# Nanobody recognition of DndE

The target was the DNA sulfur modification protein DndE from Alteromonadales.

Target sequence: MLPNSFSLNKTTEDRLKLLKLRTGVAPNVSARLAFFKSIHSGFKATNWGDYVIDGGLRLDKLTWLGSNQLVIETVLKSYYPRIESVTEMQRVWAMHVEHGSASFHNRYDLGDFVSEILK

Starting nanobody, numbered sequentially along the chain: QVKLEESGGGLVQAGGSLRLSCAASGRTSSIILTGWFRQTPGKERELVAAIIRRIGFTHYADSVKGRFTISRDNAKSTVYLQMNSLKPEDTAVYYCAAFLLSDLRLYWGPGTQVTVSS

In silico complex, binder last:
């Protein structure tokens, strides 16, 4: 299970804030898109014990996950069946968001971003 | 954006087995996850099993662990649910559902009836 409120690492948070300046897409929306883009690619996180959650944007679970909460938590349980800690679950979620957002460019306009997601 | 069609439902005696199939057509490469849900009259639809299209990882409801197995054949865009050691409480309409990257929505099949007689 993911915790009731949580954050990204600072690098990912800054990336999504910069994306918002160009596209108008809020970080909670682009984080969900990045998460699923990461899952779709087949990426699986490793070494989450060393991963630091140091972003300042703390949002509740409903805000991060939206209507996709069942799917996101089912995916995480499927990928990480041995994770029992909410802290570790937050880490792997954030690692997927970081991985999936690596292709997001701060030079995109909204049309470029939509095209990237739909390809 | 996808169409899903279940098959393999029917009547079976307790202790028996059935294999459900879910064939997908349309934007199948956008599928992230396919799952089986079931519903009995007067109750909410419950997740039974799920499989991640790309990497094949699975999730099961506690009530079916060890008895049901979900699998996929990506070349055929088909997902299977092997149901063993069936119990009368497994009687339900079983729905296939697929979650797509392209729009972050679940798409549902029409459902197939499974009836387990004692």
């Amino acid at each position: 299970m993911l915790p009731n409120s949580f954050s990204l690492n600072k690098t990912t948070e800054d990336r999504l804030k910069l994306l918002k300046l160009r596209t108008g897409v809020a970080p909670n929306v682009s984080a969900r898109l990045a998460f699923f883009k990461s899952i779709h690619s087949g990426f699986k996180a490793t070494n989450w014990g060393d991963y630091v959650i140091d972003g300042g944007l703390r949002l509740d679970k409903l805000t991060w996950l939206g209507s996709n909460q069942l799917v996101i938590e089912t995916v995480l349980k499927s990928y990480y069946p041995r994770i029992e800690s909410v802290t570790e679950m937050q880490r792997v979620w954030a690692m997927h968001v970081e991985h999936g957002s690596a292709s997001f460019h701060n030079r995109y306009d909204l049309g470029d971003f939509v095209s990237e997601i739909l390809k | 954006q996808v169409k899903l069609e279940e098959s393999g439902g029917g009547l079976v005696q307790a202790g028996g087995s059935l294999r459900l199939s879910c064939a997908a057509s349309g934007r199948t490469s956008s599928i992230i996850l396919t799952g089986w849900f079931r519903q009995t009259p007067g109750k909410e639809r419950e997740l039974v099993a799920a499989i991640i299209r790309r990497i094949g990882f699975t999730h099961y409801a506690d009530s079916v662990k060890g008895r049901f197995t979900i699998s996929r054949d990506n070349a055929k865009s088909t997902v299977y649910l092997q149901m063993n050691s069936l119990k009368p409480e497994d009687t339900a309409v079983y729905y296939c559902a697929a979650f797509l990257l392209s729009d972050l929505r679940l798409y549902w099949g029409p459902g197939t009836q499974v009836t387990v007689s004692s």

All structures and binding effects described here were predicted by computation, and none was measured.

## R54G/S102R

With R54G/S102R, the modelled interface deteriorated sharply. In the starting nanobody, CDR2 Arg54 had rested against target Ser41 and hydrogen-bonded to its backbone, while CDR3 Ser102 had only grazed target Leu118. The variant could not be placed reliably. Losing the side chain at 54 or adding bulk and charge at 102 could have been responsible. The starting design remained the incumbent.

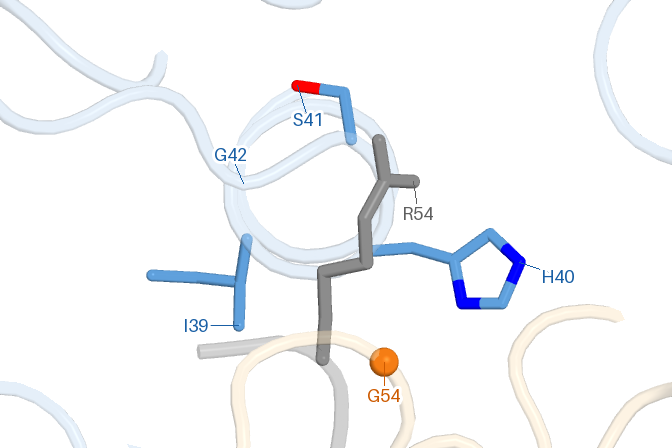
R54G beside target Ile39, His40, Ser41 and Gly42, with the old side chain gray, the new residue orange and target residues blue. Here and below, any dashes link polar atoms that lie close in one sampled model; the text counts only contacts that most of the models share.

## I55V/F57A

The CDR2 edits I55V/F57A left the modelled interface about level, and the incumbent stayed. Binder Val55 kept the contact with target Tyr79 and added Gly42. Binder Ala57 lost target Lys44 but still met Ser78 and Tyr79, suggesting that this patch did not require an aromatic ring at 57.

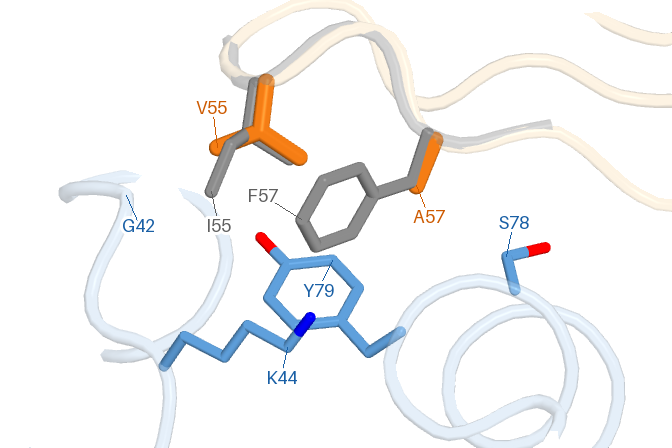
F57A and I55V near target Gly42, Lys44, Ser78 and Tyr79.

## F99Q/L106I

F99Q/L106I, both in CDR3, made the modelled interface deteriorate severely. Binder Phe99 had packed against target Phe36, Asn68 and Val71, with binder Leu106 also covering Val71. No dependable pose emerged. A polar amide probably suited this largely nonpolar patch less than a phenyl ring, although the altered branching at 106 may have contributed.

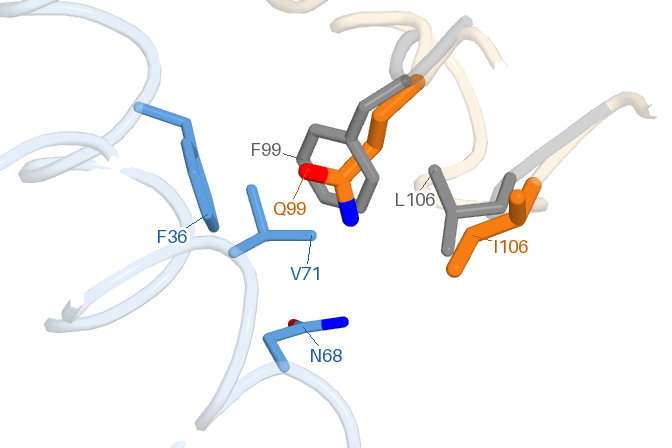
F99Q and L106I, overlaid on the incumbent's pose, near target Phe36, Asn68 and Val71.

## I31M/R54E/L101R

A large deterioration of the modelled interface followed I31M/R54E/L101R. CDR1 Ile31 had only brushed target His40, whereas CDR3 Leu101 had lain against both Phe36 and His40. The edits put a charge in place of that leucine and reversed another beside target Ser41. Either could have been disruptive, but the variant's position was too uncertain to tell.

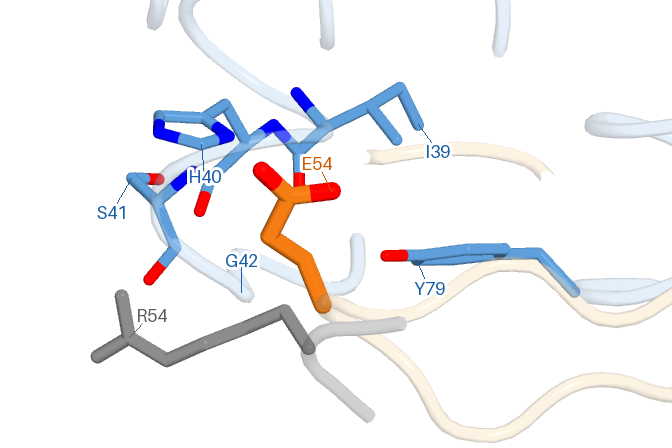
R54E, overlaid on the incumbent's pose, near target His40, Ser41, Gly42 and Tyr79.

## R54K/F57A

With R54K/F57A, the modelled interface improved, and this variant became the incumbent. Binder Lys54 gave up the arginine's hydrogen bond but packed against target Ser41 and Gly42. Binder Ala57 retained target Ser78 while losing Lys44 and Tyr79. Lysine preserves the positive charge with a smaller head group, which may have fitted the end of the target helix better, but neither edit was tested alone.

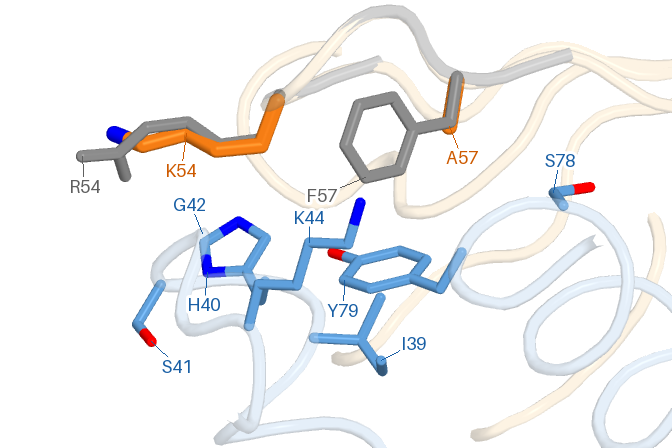
R54K and F57A near target Ser41, Gly42, Lys44, Ser78 and Tyr79.

## S29D/I55L/H59Q

S29D/I55L/H59Q caused the modelled interface to deteriorate. CDR1 Asp29 preserved the backbone hydrogen bond to target His40, and CDR2 Gln59 met target Thr74 and Lys77 as histidine had. Binder Leu55 reached target Lys44 in addition to Gly42 and Tyr79. Elsewhere, binder Phe99 lost its contact with target Asn68, a possible cost that could not be traced to one edit.

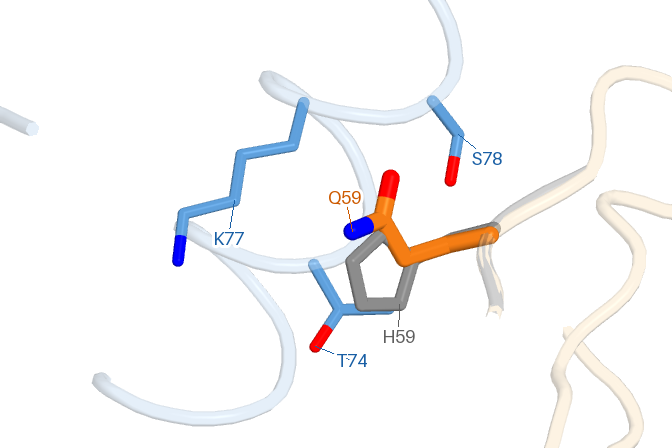
H59Q beside target Thr74, Lys77 and Ser78.

## K54L/F99W/L106R

After K54L/F99W/L106R, the modelled interface deteriorated greatly, leaving no trustworthy pose. The edits removed the charge beside target Ser41 and Gly42, enlarged the ring facing Phe36, Asn68 and Val71, and introduced a charge next to Val71. Crowding by tryptophan or the cost of burying arginine could have explained the result, as could the loss of lysine.

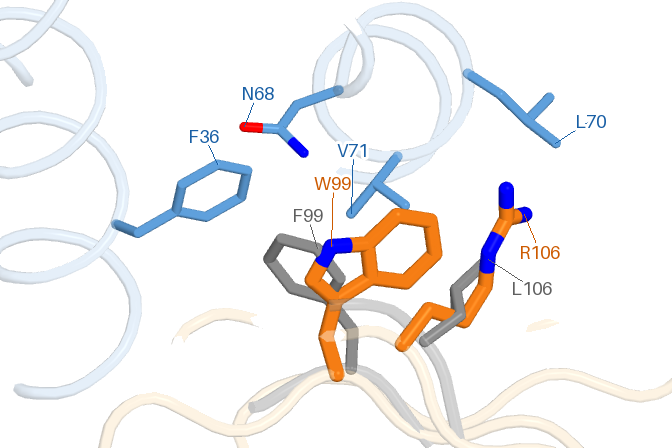
F99W and L106R, overlaid on the incumbent's pose, near target Phe36, Asn68, Leu70 and Val71.

## S30V/I52L

Under S30V/I52L, the modelled interface deteriorated. CDR1 position 30 made only glancing contact with target His40 before and after. In CDR2, Leu52 kept target Val75 and Tyr79 but lost Ser78, which instead formed a backbone hydrogen bond with binder Thr58. Leucine matches isoleucine in size, so its different branching may have shifted the loop, although Val30 could also have mattered.

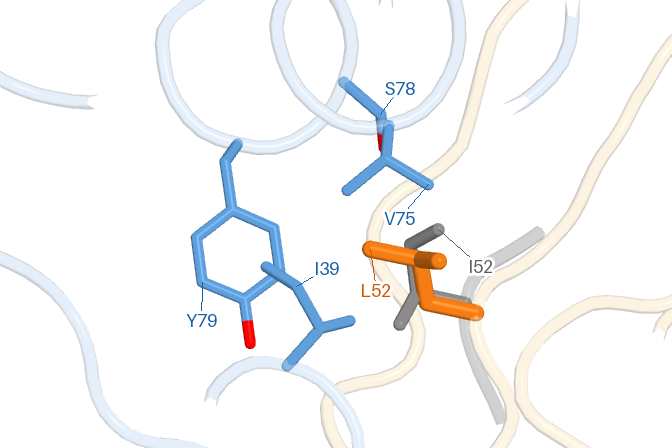
I52L among target Ile39, Val75, Ser78 and Tyr79.

## T58Q/H59Q/L106W

T58Q/H59Q/L106W made little difference to the modelled interface and was not carried forward. Binder Gln58 still skimmed target Ser78, binder Gln59 kept target Thr74 and Lys77, and binder Trp106 stayed on target Val71. Binder Leu33 also gained contact with Val71. That gain may have offset the loss of framework Leu47's packing against target Thr74 and of CDR3 Leu104's backbone hydrogen bond to target Asn68.

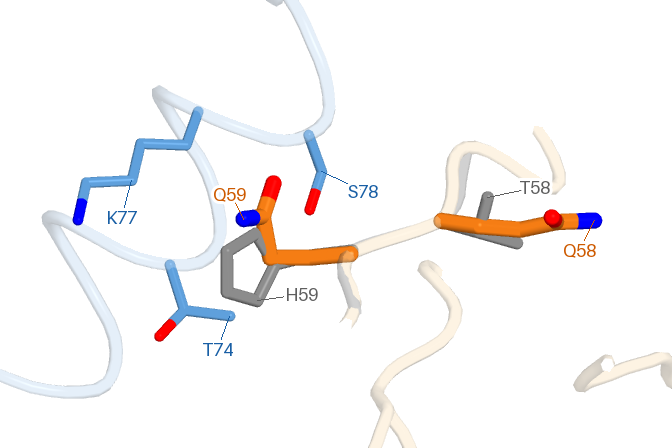
H59Q and T58Q beside target Thr74, Lys77 and Ser78.

## S30E/I52V/I55V

S30E/I52V/I55V brought a steep deterioration of the modelled interface. Binder Val52, shorter than isoleucine, lost target Val75 and Ser78 and retained Tyr79. Binder Val55 kept target Gly42 and Tyr79, while binder Glu30 remained at the fringe of target His40. Trimming two nearby hydrophobic side chains together may have loosened the packing around Tyr79, or the new negative charge may have been costly.

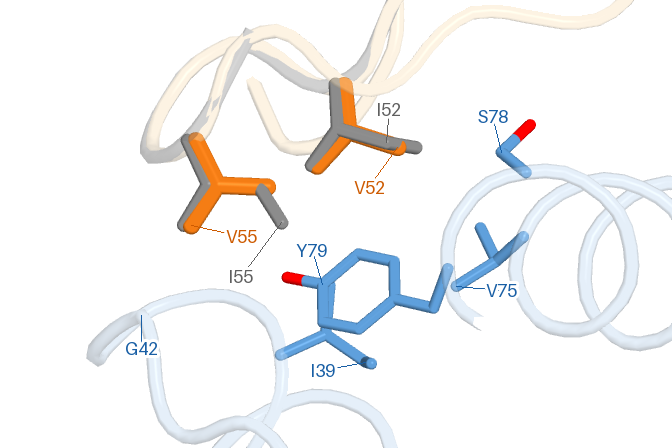
I52V and I55V near target Gly42, Val75, Ser78 and Tyr79.

## F99L/L106M

With F99L/L106M, the modelled interface deteriorated heavily, and the nanobody had no well-defined placement. Both replacements were hydrophobic, so nonpolar character alone appeared insufficient at target Phe36, Asn68 and Val71. Every variant that replaced binder Phe99 had fared badly, suggesting a need for its particular shape, though each had also changed position 106.

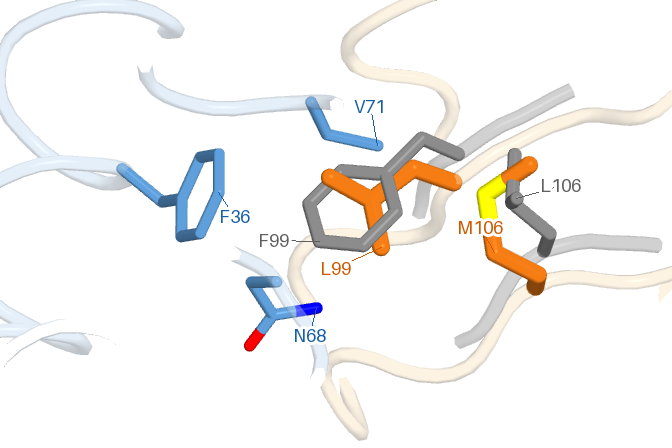
F99L and L106M near target Phe36, Asn68 and Val71.

## A57L/H59S/L101E

A57L/H59S/L101E led the modelled interface to deteriorate drastically, with no reliable pose to inspect. The edits added bulk beside target Ser78, shortened the side chain facing Thr74 and Lys77, and replaced the leucine against Phe36 and His40 with a carboxylate. As with the earlier arginine at binder position 101, stripping water from a charged group was a plausible but unproven penalty.

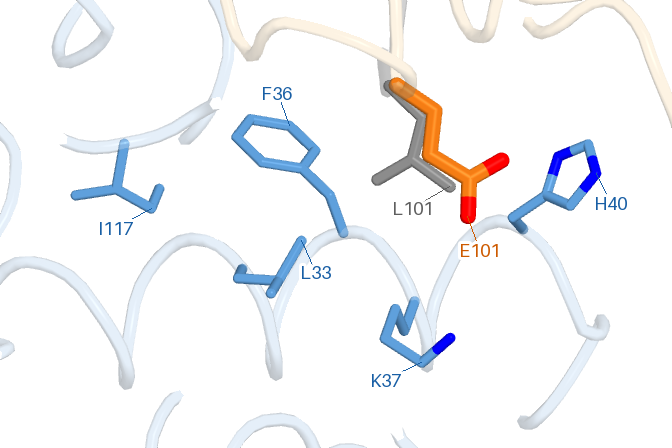
L101E near target Leu33, Phe36, Lys37, His40 and Ile117.

## S29R/I52F/I55M

For S29R/I52F/I55M, the deterioration of the modelled interface was large. Binder Ser29 had made a backbone hydrogen bond to target His40, binder Ile52 had fitted against target Val75, Ser78 and Tyr79, and binder Ile55 had met target Gly42 and Tyr79. The new contacts could not be established. A rigid ring at 52 may have been too bulky, among other possible causes.

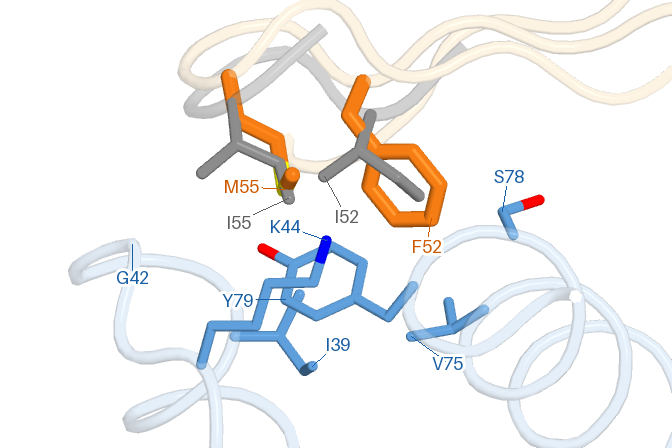
I52F and I55M near target Gly42, Val75, Ser78 and Tyr79.

## I52V/H59Q/D103S

I52V/H59Q/D103S improved the modelled interface, and all three edits entered the incumbent. Binder Val52 again kept only target Tyr79, binder Gln59 preserved contact with target Thr74 and Lys77, and CDR3 position 103 had no persistent target contact as either residue. These contacts did not explain the gain, although removing a negative charge might have helped indirectly. Valine at 52 was evidently acceptable with different accompanying edits.

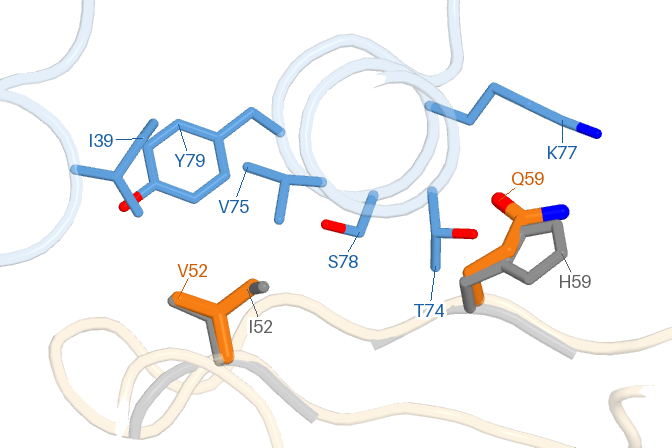
I52V and H59Q near target Thr74, Val75, Lys77, Ser78 and Tyr79.

## L33W/T34V

With the CDR1 edits L33W/T34V, the modelled interface improved, giving a new incumbent. Binder Leu33 had touched target Thr74, whereas Trp33 spanned Val71, Thr74 and Val75. Binder position 34 made no lasting contact before or after, and binder Leu106 lost target Val71. The broad indole probably covered this largely nonpolar helix face more fully, though an indirect contribution from Val34 remained possible.

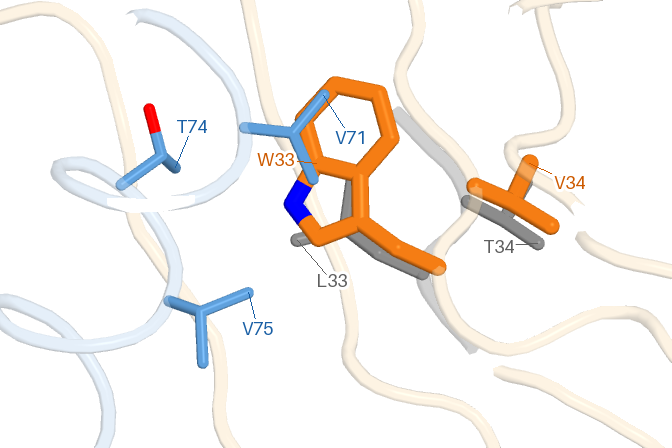
L33W and T34V with target Val71, Thr74 and Val75.

## I32D/L104F

On introduction of I32D/L104F, the modelled interface deteriorated sharply, and no credible pose remained. CDR1 Ile32 had nestled against target Phe36, Ile39 and His40. Binder Leu104 had packed against target Arg32, Leu33 and Phe36, with a backbone hydrogen bond to Asn68. Either the added charge or the larger ring could have disturbed the cluster around target Phe36.

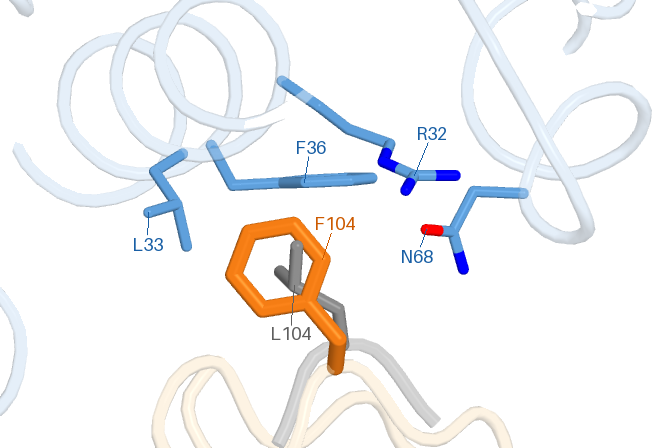
L104F near target Arg32, Leu33, Phe36 and Asn68.

## L33W/T34V/I52V/R54K/F57A/H59Q/D103S

The best design overall carried these seven edits. Its modelled interface was greatly improved over the start and was predicted with confidence.

Final sequence: QVKLEESGGGLVQAGGSLRLSCAASGRTSSIIWVGWFRQTPGKERELVAAIVRKIGATQYADSVKGRFTISRDNAKSTVYLQMNSLKPEDTAVYYCAAFLLSSLRLYWGPGTQVTVSS

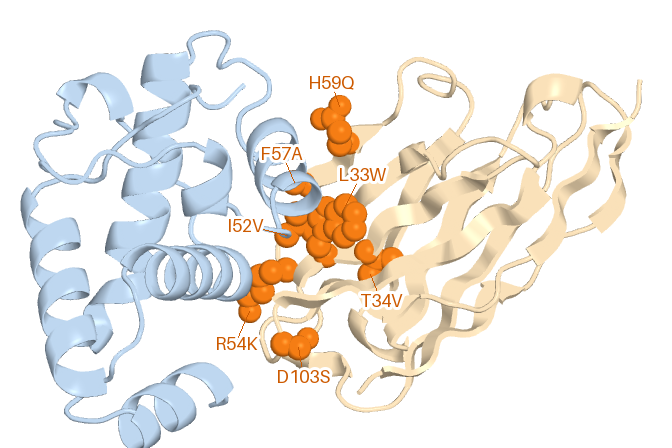
The final complex, with the target pale blue, the binder pale orange and side chains that differ from the start as orange spheres.

## What DndE wanted from a binder

The predictions favored a hydrophobic cluster around target Phe36, built from binder Ile32, Phe99, Leu101 and Leu104. Backbone hydrogen bonds flanked it, joining binder Ser29 to target His40 and binder Leu104 to target Asn68. Nearby, the favored design laid a broad aromatic, binder Trp33, across target Val71, Thr74 and Val75, and kept framework Phe37 against target Leu70.

In CDR2, the predictions favored compact aliphatic residues, Val52 and Ile55, around target Tyr79, with Lys54 beside target Ser41 and Gly42. Alanine sufficed at binder position 57, and histidine or glutamine served at 59.

The changes to avoid were charges at binder positions 32 and 101, replacement of Phe99, loss of the positive charge at 54, phenylalanine at 52 or 104, and shortening 52 and 55 together. Because every variant combined edits, each of these preferences remained an inference.